Nanobody mutants against a HigA family antidote protein

The target is the addiction module antidote protein, HigA family, from Acetobacter orientalis, or possibly one domain of it.

Target sequence: MLSNPRPTSTLTRHHHNPTHPGTLLREDVLPAYGATEANVAAQLGIKAQTLAGILAARQPVTPAIAARLGILFGNGPALWLGLQAQYDRVQYTQATD

Starting nanobody, numbered sequentially along the chain: DVQLVESGGGVVQPGGSLRLSCVASGYTSSDLFMGWYRQAPGKEREKVAHIFGGGNQNYADSAKGRFTISRDESKNTVYLQMNSLRPEDTAAYYCRALTFGKLPRYWGQGTLVTVSS

In silico complex, binder last:
Amino acid sequence: MLSNPRPTSTLTRHHHNPTHPGTLLREDVLPAYGATEANVAAQLGIKAQTLAGILAARQPVTPAIAARLGILFGNGPALWLGLQAQYDRVQYTQATD
Amino acid sequence: DVQLVESGGGVVQPGGSLRLSCVASGYTSSDLFMGWYRQAPGKEREKVAHIFGGGNQNYADSAKGRFTISRDESKNTVYLQMNSLRPEDTAAYYCRALTFGKLPRYWGQGTLVTVSS
Repeated sequence: MLSNPRPTSTLTRHHHNPTHPGTLLREDVLPAYGATEANVAAQLGIKAQTLAGILAARQPVTPAIAARLGILFGNGPALWLGLQAQYDRVQYTQATD
Repeated sequence: DVQLVESGGGVVQPGGSLRLSCVASGYTSSDLFMGWYRQAPGKEREKVAHIFGGGNQNYADSAKGRFTISRDESKNTVYLQMNSLRPEDTAAYYCRALTFGKLPRYWGQGTLVTVSS
């Protein structure tokens, strides 16, 4: 019976800012991928501390990291660059207010 | 913008097989992942299987060895081949896609699978 078909886990945006690519990684992508943070950092060729900063939305996904993410997940760099650019654009717009 | 249509559900006996299909339309160029979830009556929706743009697959423990996720990119379709079905697999099965810049995440309307003698 489909009395309540929607799951409780929704990543609905509740604020003006778009989702940081690190938040998407932490909440959706890594759980679906099924690898540890240490394994992912190694595959990206970055320090675990750098990955942790990205996952906490404290550090940006740089063009170099976007390229590595695109290889790792097979979707190319454009998604990661676009998410970061959307995030940066909103932060910049709000800062100039 | 993005629509997901699931099909292939039905009633089968234990040990039987079904193949679910999920046809996606609309914006899908980001192809981060597509996957299958299920929700039994009175329970929370749970992960079944995911497939990424690079082909990597991940399965819930309950699905390993029995279910296979696959994708036909020419038809923009993701499949779930379910073998050795058990009564506890009875649930509504939902397709999910996570695409570039589009929130909330896209879900289909579901297809019902019933496994009973």

All structures and outcomes here come from computed predictions of the interface, and none is measured.

1. Mutant F100L has a predicted target affinity similar to that of the parent sequence. In the binder's CDR3, F100 rests against target L79 and G82. The smaller leucine keeps L79 but loses G82, while the binder shifts and its R105 gains a salt bridge to target E27. The new charge pair may offset the lost packing, or a smaller hydrophobic side chain may simply be enough here. The parent sequence is unchanged.

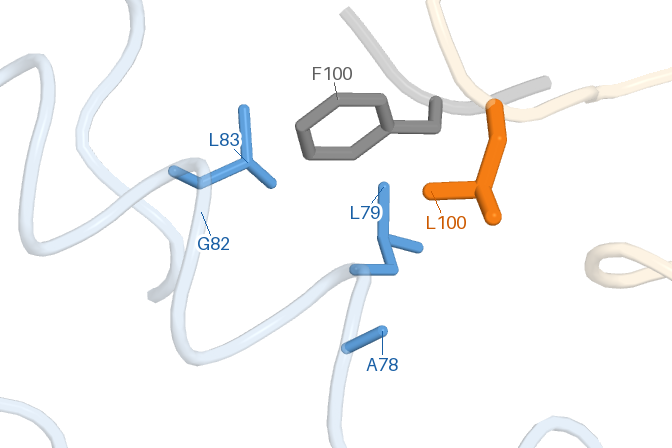
F100L near target A78, L79, G82 and L83, with the old side chain gray, the new one orange and target residues blue, as in all the close-ups. Here and below, any dashes link polar atoms that lie close in one sampled model; the text follows the consensus of the predictions, so the two can differ.

2. The model says R96S weakens the interface with the target. Binder R96, in CDR3, forms a salt bridge with target D28. Serine is neutral and much shorter, and the mutant cannot be placed on the target with confidence, so there are no new contacts to read. The likely cost is the loss of a positive partner for this acidic helix residue. R96 stays.

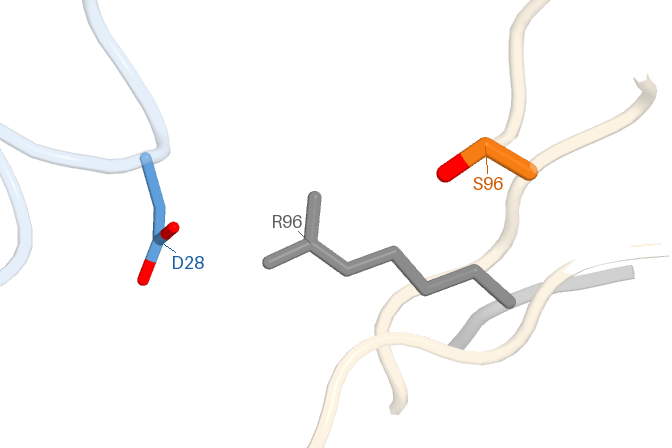
R96S with target D28.

3. In mutant F52Q, predicted target binding is diminished. The binder's F52 ring, in CDR2, lies against target V29, A32, Y33 and F73, a patch of aliphatic and aromatic side chains. With glutamine, the model finds no reliable arrangement of the complex. A flexible polar amide is probably a poor substitute for a broad, nonpolar ring on this surface. The mutation is dropped.

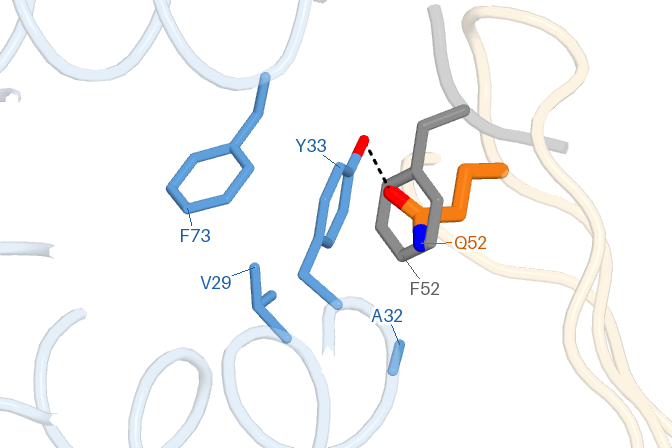
F52Q with target V29, A32, Y33 and F73.

4. After N58L, the binder is predicted to bind more loosely. Its CDR2 residue N58 sits against target A32 and Y33, near the end of a helix. Leucine is similar in size but cannot form side-chain hydrogen bonds, and the mutant's position on the target is uncertain. Helix ends often expose backbone carbonyls, so an amide may suit this spot better than a hydrocarbon, although the starting contacts show only packing. N58 is retained.

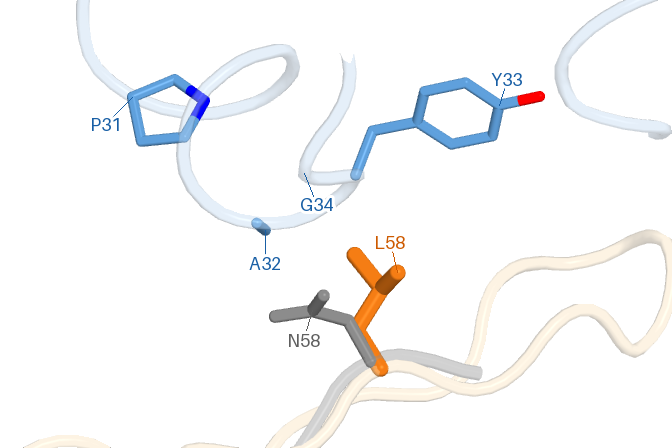
N58L, with the mutant laid onto the parent's pose, beside target P31, A32, Y33 and G34.

5. For L32M+R105L, predicted affinity for the target worsens. Binder L32, in CDR1, nestles against the hydrophobic target residues V29, L79 and W80. Binder R105, in CDR3, touches target L11 and D28 and forms a salt bridge with the latter. No dependable model of the mutant complex emerges. Removing the charge beside D28 is a plausible cause, but exchanging branched leucine for flexible methionine could also disturb the fit, and the effects cannot be separated. Neither mutation is kept.

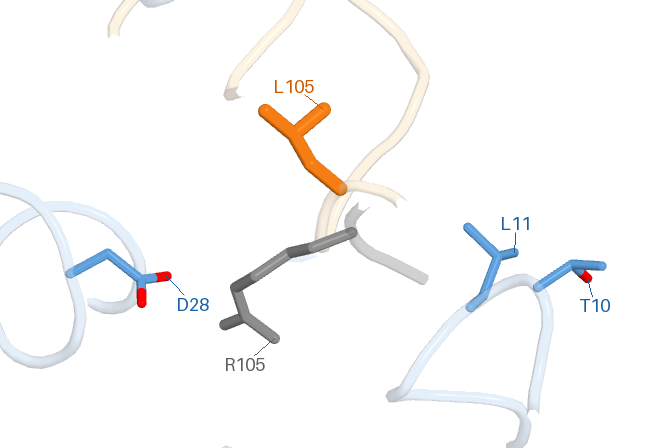
R105L with target T10, L11 and D28.

6. Mutant F52L+N58H has lower predicted target affinity than the parent sequence. Both mutations fall in CDR2, where binder F52 covers target V29, A32, Y33 and F73, and binder N58 adjoins target A32 and Y33. The mutant's binding geometry is unresolved. Leucine remains hydrophobic but lacks the ring's flat face, while histidine remains polar but is bulkier than asparagine. Either could be responsible, and the result agrees with the earlier single mutants in favoring the original residues. Both are restored.

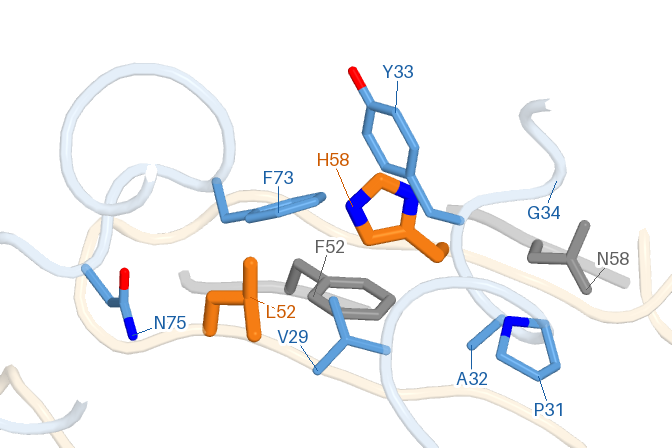
F52L+N58H among target V29, P31, A32, Y33, G34, F73 and N75.

7. The model says P104A leaves the strength of the interface about the same. Binder P104, in CDR3, only grazes target T12, and alanine makes similarly faint contact with target T10. The binder moves: its N56 and N58 gain hydrogen bonds to the backbone of target L72 and Y33, respectively, and its L103 meets target L83, while its F52 loses target V29. These gains and losses appear to balance, and the proline ring seems dispensable in this parent. The mutation is not carried forward.

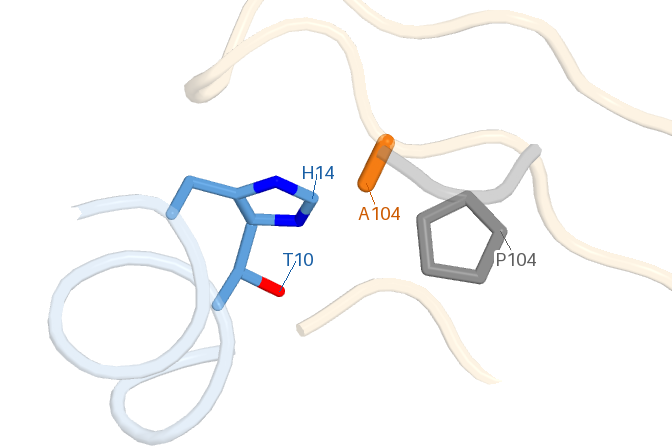
P104A, with the old binder laid onto the new pose, near target T10 and H14.

8. In mutant L103Q, predicted target binding is enhanced. Binder L103, in CDR3, just brushes target T19, and glutamine has no consistent target contact. The binder settles differently, bringing its P104 and R105 against target L24. Its N58 also gains a hydrogen bond to the backbone of target Y33, and its F52 loses target V29, but those changes accompanied P104A without a benefit. The gain therefore seems indirect: a polar residue at this marginal position may let the neighboring part of CDR3 sit better against L24. L103Q becomes the parent sequence.

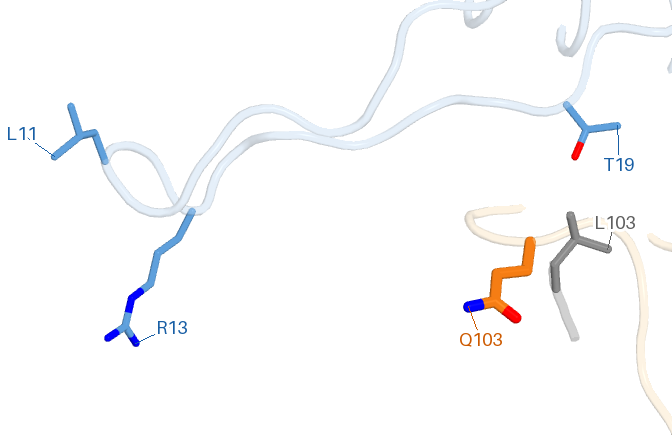
L103Q near target L11, R13 and T19.

9. After D31Y+H50K, the binder is expected to bind far more loosely. Binder D31, in CDR1, has only glancing contact with target N75, while H50, in CDR2, rests on target A32. The model cannot settle on a placement for the mutant. Tyrosine replaces a small acid with a large ring, and lysine puts a long, charged side chain where a compact ring meets a nonpolar methyl group. Either change could be costly, and this mutant does not distinguish them. Both are discarded.

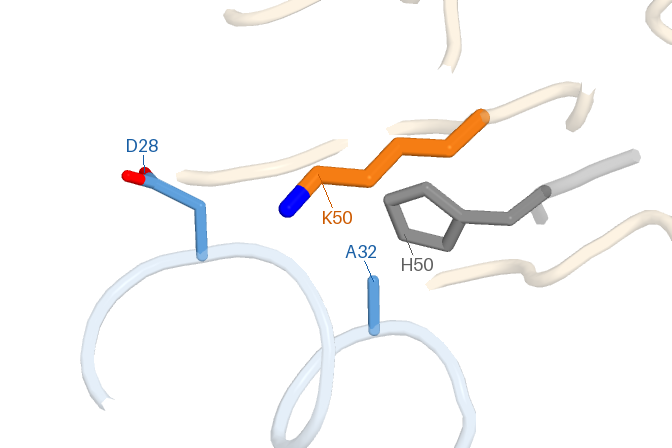
H50K with target D28 and A32.

10. With L98D, predicted affinity for the target worsens sharply. Binder L98, in CDR3, lies against target L24 and D28. The aspartate mutant gives no trustworthy structure of the complex. It removes a hydrophobic surface next to L24 and would place a negative charge beside the negative D28, so lost packing and repulsion are both reasonable explanations. L98 stays.

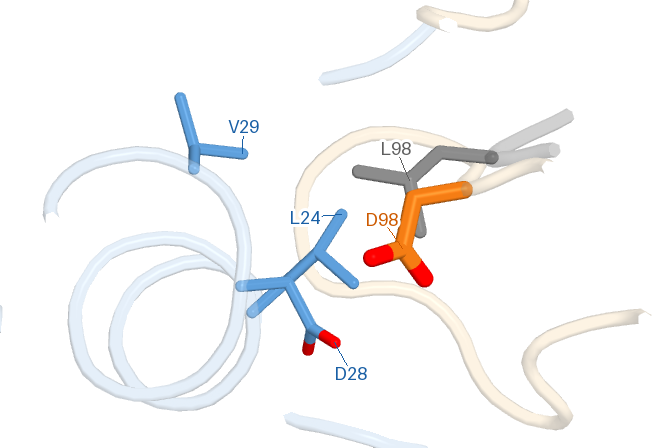
L98D, with the mutant laid onto the parent's pose, beside target L24, D28 and V29.

11. Mutant G54S has higher predicted target affinity than the parent sequence. Binder G54, in CDR2, makes a backbone-to-backbone hydrogen bond with target F73, and serine preserves it. Nearby, binder F52 regains target V29 and binder N56 packs against target Y33. Meanwhile, binder F33 loses target V29, and binder N58 gives up its hydrogen bond to the backbone of target Y33. Serine allows fewer backbone conformations than glycine and may steady CDR2 against the aromatic patch, though the mixed contact changes do not establish this. G54S joins L103Q in the parent sequence.

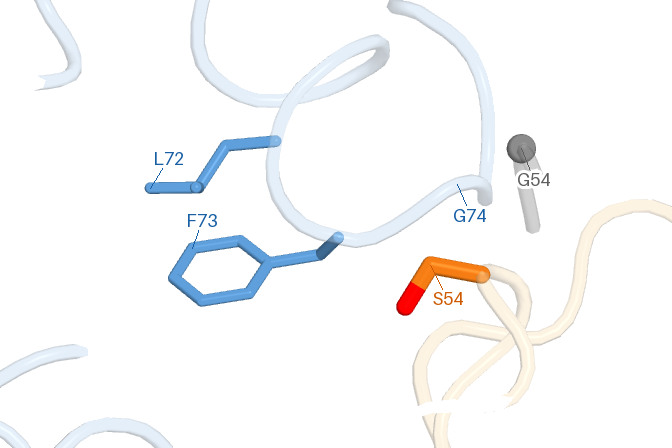
G54S with target L72, F73 and G74.

12. The model says G53P+L98F greatly weakens the interface with the target. Binder G53, in CDR2, has its own backbone hydrogen bond with target F73. Proline, which has no backbone NH and restricts the loop's shape, loses that bond and lies against target G74 and N75 instead. In CDR3, F98 keeps target D28 but loses target L24. Binder F33 takes over contacts with target V29, F73 and N75 that binder L32 gives up. The missing hydrogen bond and the displacement of L32 could both matter, but the loss cannot be assigned to either mutation alone. Neither is kept.

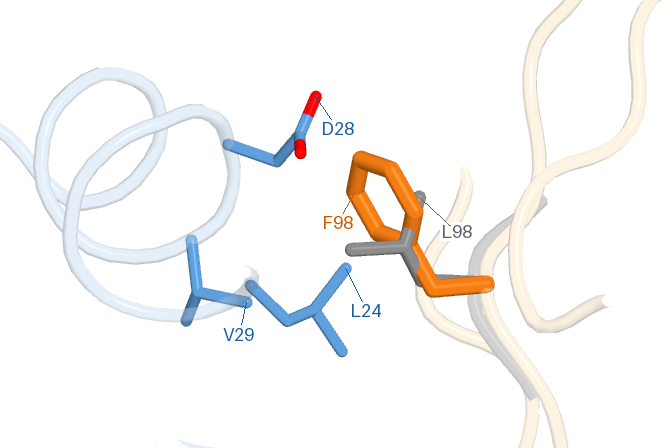
L98F, from G53P+L98F, with target L24, D28 and V29.

13. In mutant S30A, predicted target binding is preserved. Binder S30, in CDR1, is barely within reach of target N75, and the same is true of alanine. The serine hydroxyl apparently contributes little at this edge of the interface. The parent sequence is unchanged.

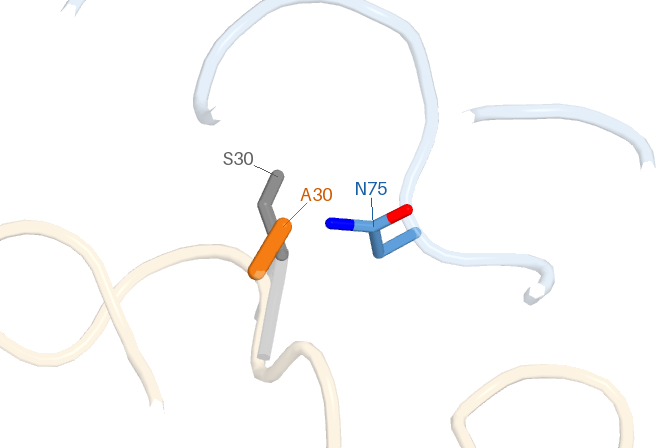
S30A with target N75.

14. After S30G+F33V, the binder is predicted to bind more tightly. Both mutations are in CDR1. Glycine at position 30 keeps the same faint contact with target N75. Binder F33 rests on target A32, whereas the smaller valine has no persistent target contact, and binder L98 also loses target L24. The contacts do not explain the improvement. Removing a bulky ring may ease crowding, or glycine may let CDR1 relax, but neither mutation is tested alone. Both enter the parent sequence alongside G54S and L103Q.

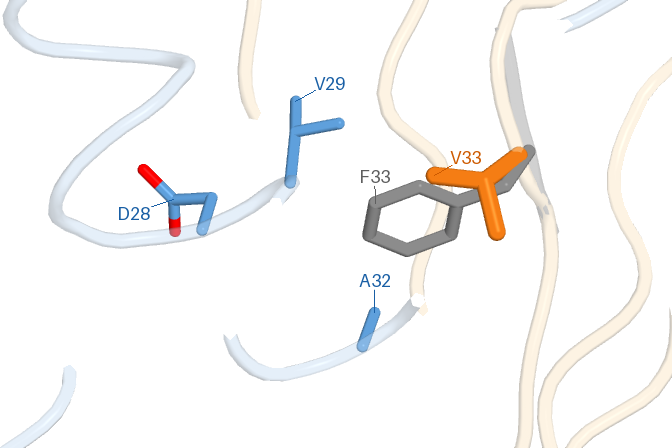
F33V with target D28, V29 and A32.

15. With L98F, now on its own, predicted affinity for the target worsens. In this parent, binder L98 packs against target D28. Phenylalanine does too, but binder L32 loses target V29, as it did in G53P+L98F. The larger ring probably disturbs the neighboring packing without adding a useful contact. Taken with L98D, this suggests that the position suits a nonpolar side chain of moderate size. L98 is retained.

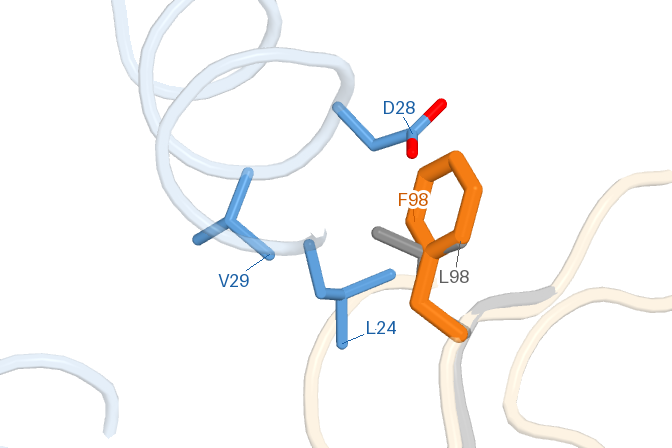
L98F with target L24, D28 and V29.

16. Mutant D31I has far lower predicted target affinity than the parent sequence. Binder D31 hardly touches target N75, while I31 forms a hydrogen bond to it through its backbone. The binder shifts, its S54 and N56 gain hydrogen bonds to the backbone of target L72, and its F100 reaches target N75. However, binder L32 loses target F73, N75 and L79, and the new bonds apparently do not compensate. Aspartate may help hold CDR1 in the shape that seats L32, which would also fit the outcome of D31Y+H50K. The mutation is dropped.

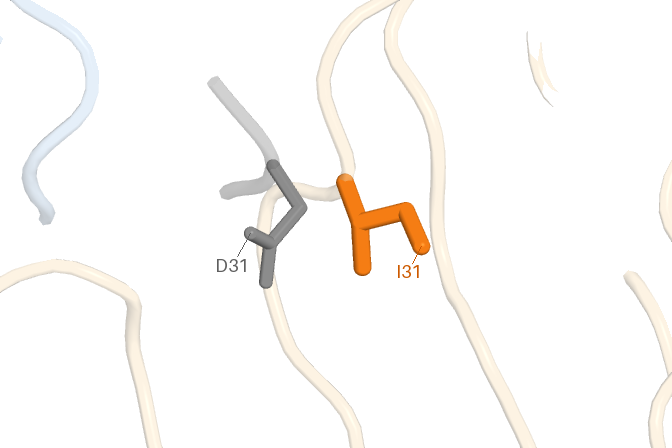
D31I, with no target residue close enough to be drawn.

The best design overall is the parent sequence from mutant 14, carrying S30G+F33V+G54S+L103Q. Its predicted binding is far better than that of the starting nanobody, and its interface is modelled with confidence.

Final sequence: DVQLVESGGGVVQPGGSLRLSCVASGYTSGDLVMGWYRQAPGKEREKVAHIFGSGNQNYADSAKGRFTISRDESKNTVYLQMNSLRPEDTAAYYCRALTFGKQPRYWGQGTLVTVSS

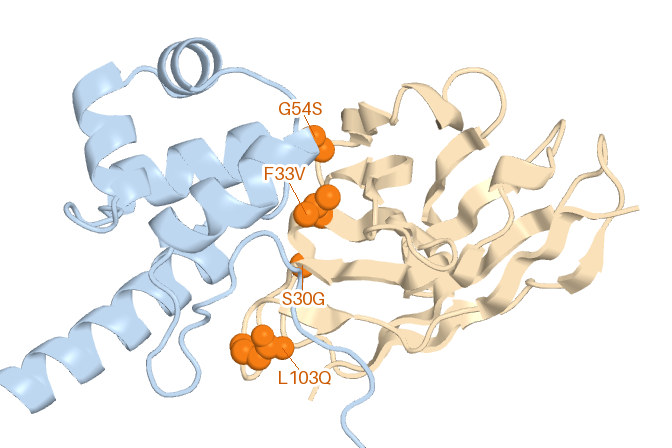
The whole final complex, with the target pale blue, the binder pale orange and side chains that differ from the start shown as orange spheres.

Against this target, the predictions favor hydrophobic packing next to a positively charged CDR3. In the final model, binder L32 meets target V29, F73, N75, L79 and W80, and binder F52 covers target V29, A32, Y33 and F73, where an aromatic ring is preferred. Binder R96 forms a salt bridge with target D28, and binder R105 with target E27 and D28. Beside D28, binder position 98 favors leucine over an acid or a larger ring. Binder F100 lies along target L79, G82, L83 and Q86, and binder P104 against target T19, L24 and L83, although leucine and alanine, respectively, are tolerated at these positions in the starting design.

The predictions also favor small residues at binder positions 53 and 54, whose backbones hydrogen bond to target F73, with serine preferred to glycine at 54. Asparagine suits binder position 58, which ends up bonded to the backbone of target A32 and packed against target Y33. Binder H50 on target A32 and a framework hydrogen bond from binder K47 to the backbone of target P31 complete that side. Away from the main contacts, the predictions favor glutamine at binder position 103 and the combination of G30 and V33. They argue against removing positive charge near target D28, adding an acid beside it, putting a bulky hydrophobic residue in place of binder D31, or making any change that pulls binder L32 off its hydrophobic patch.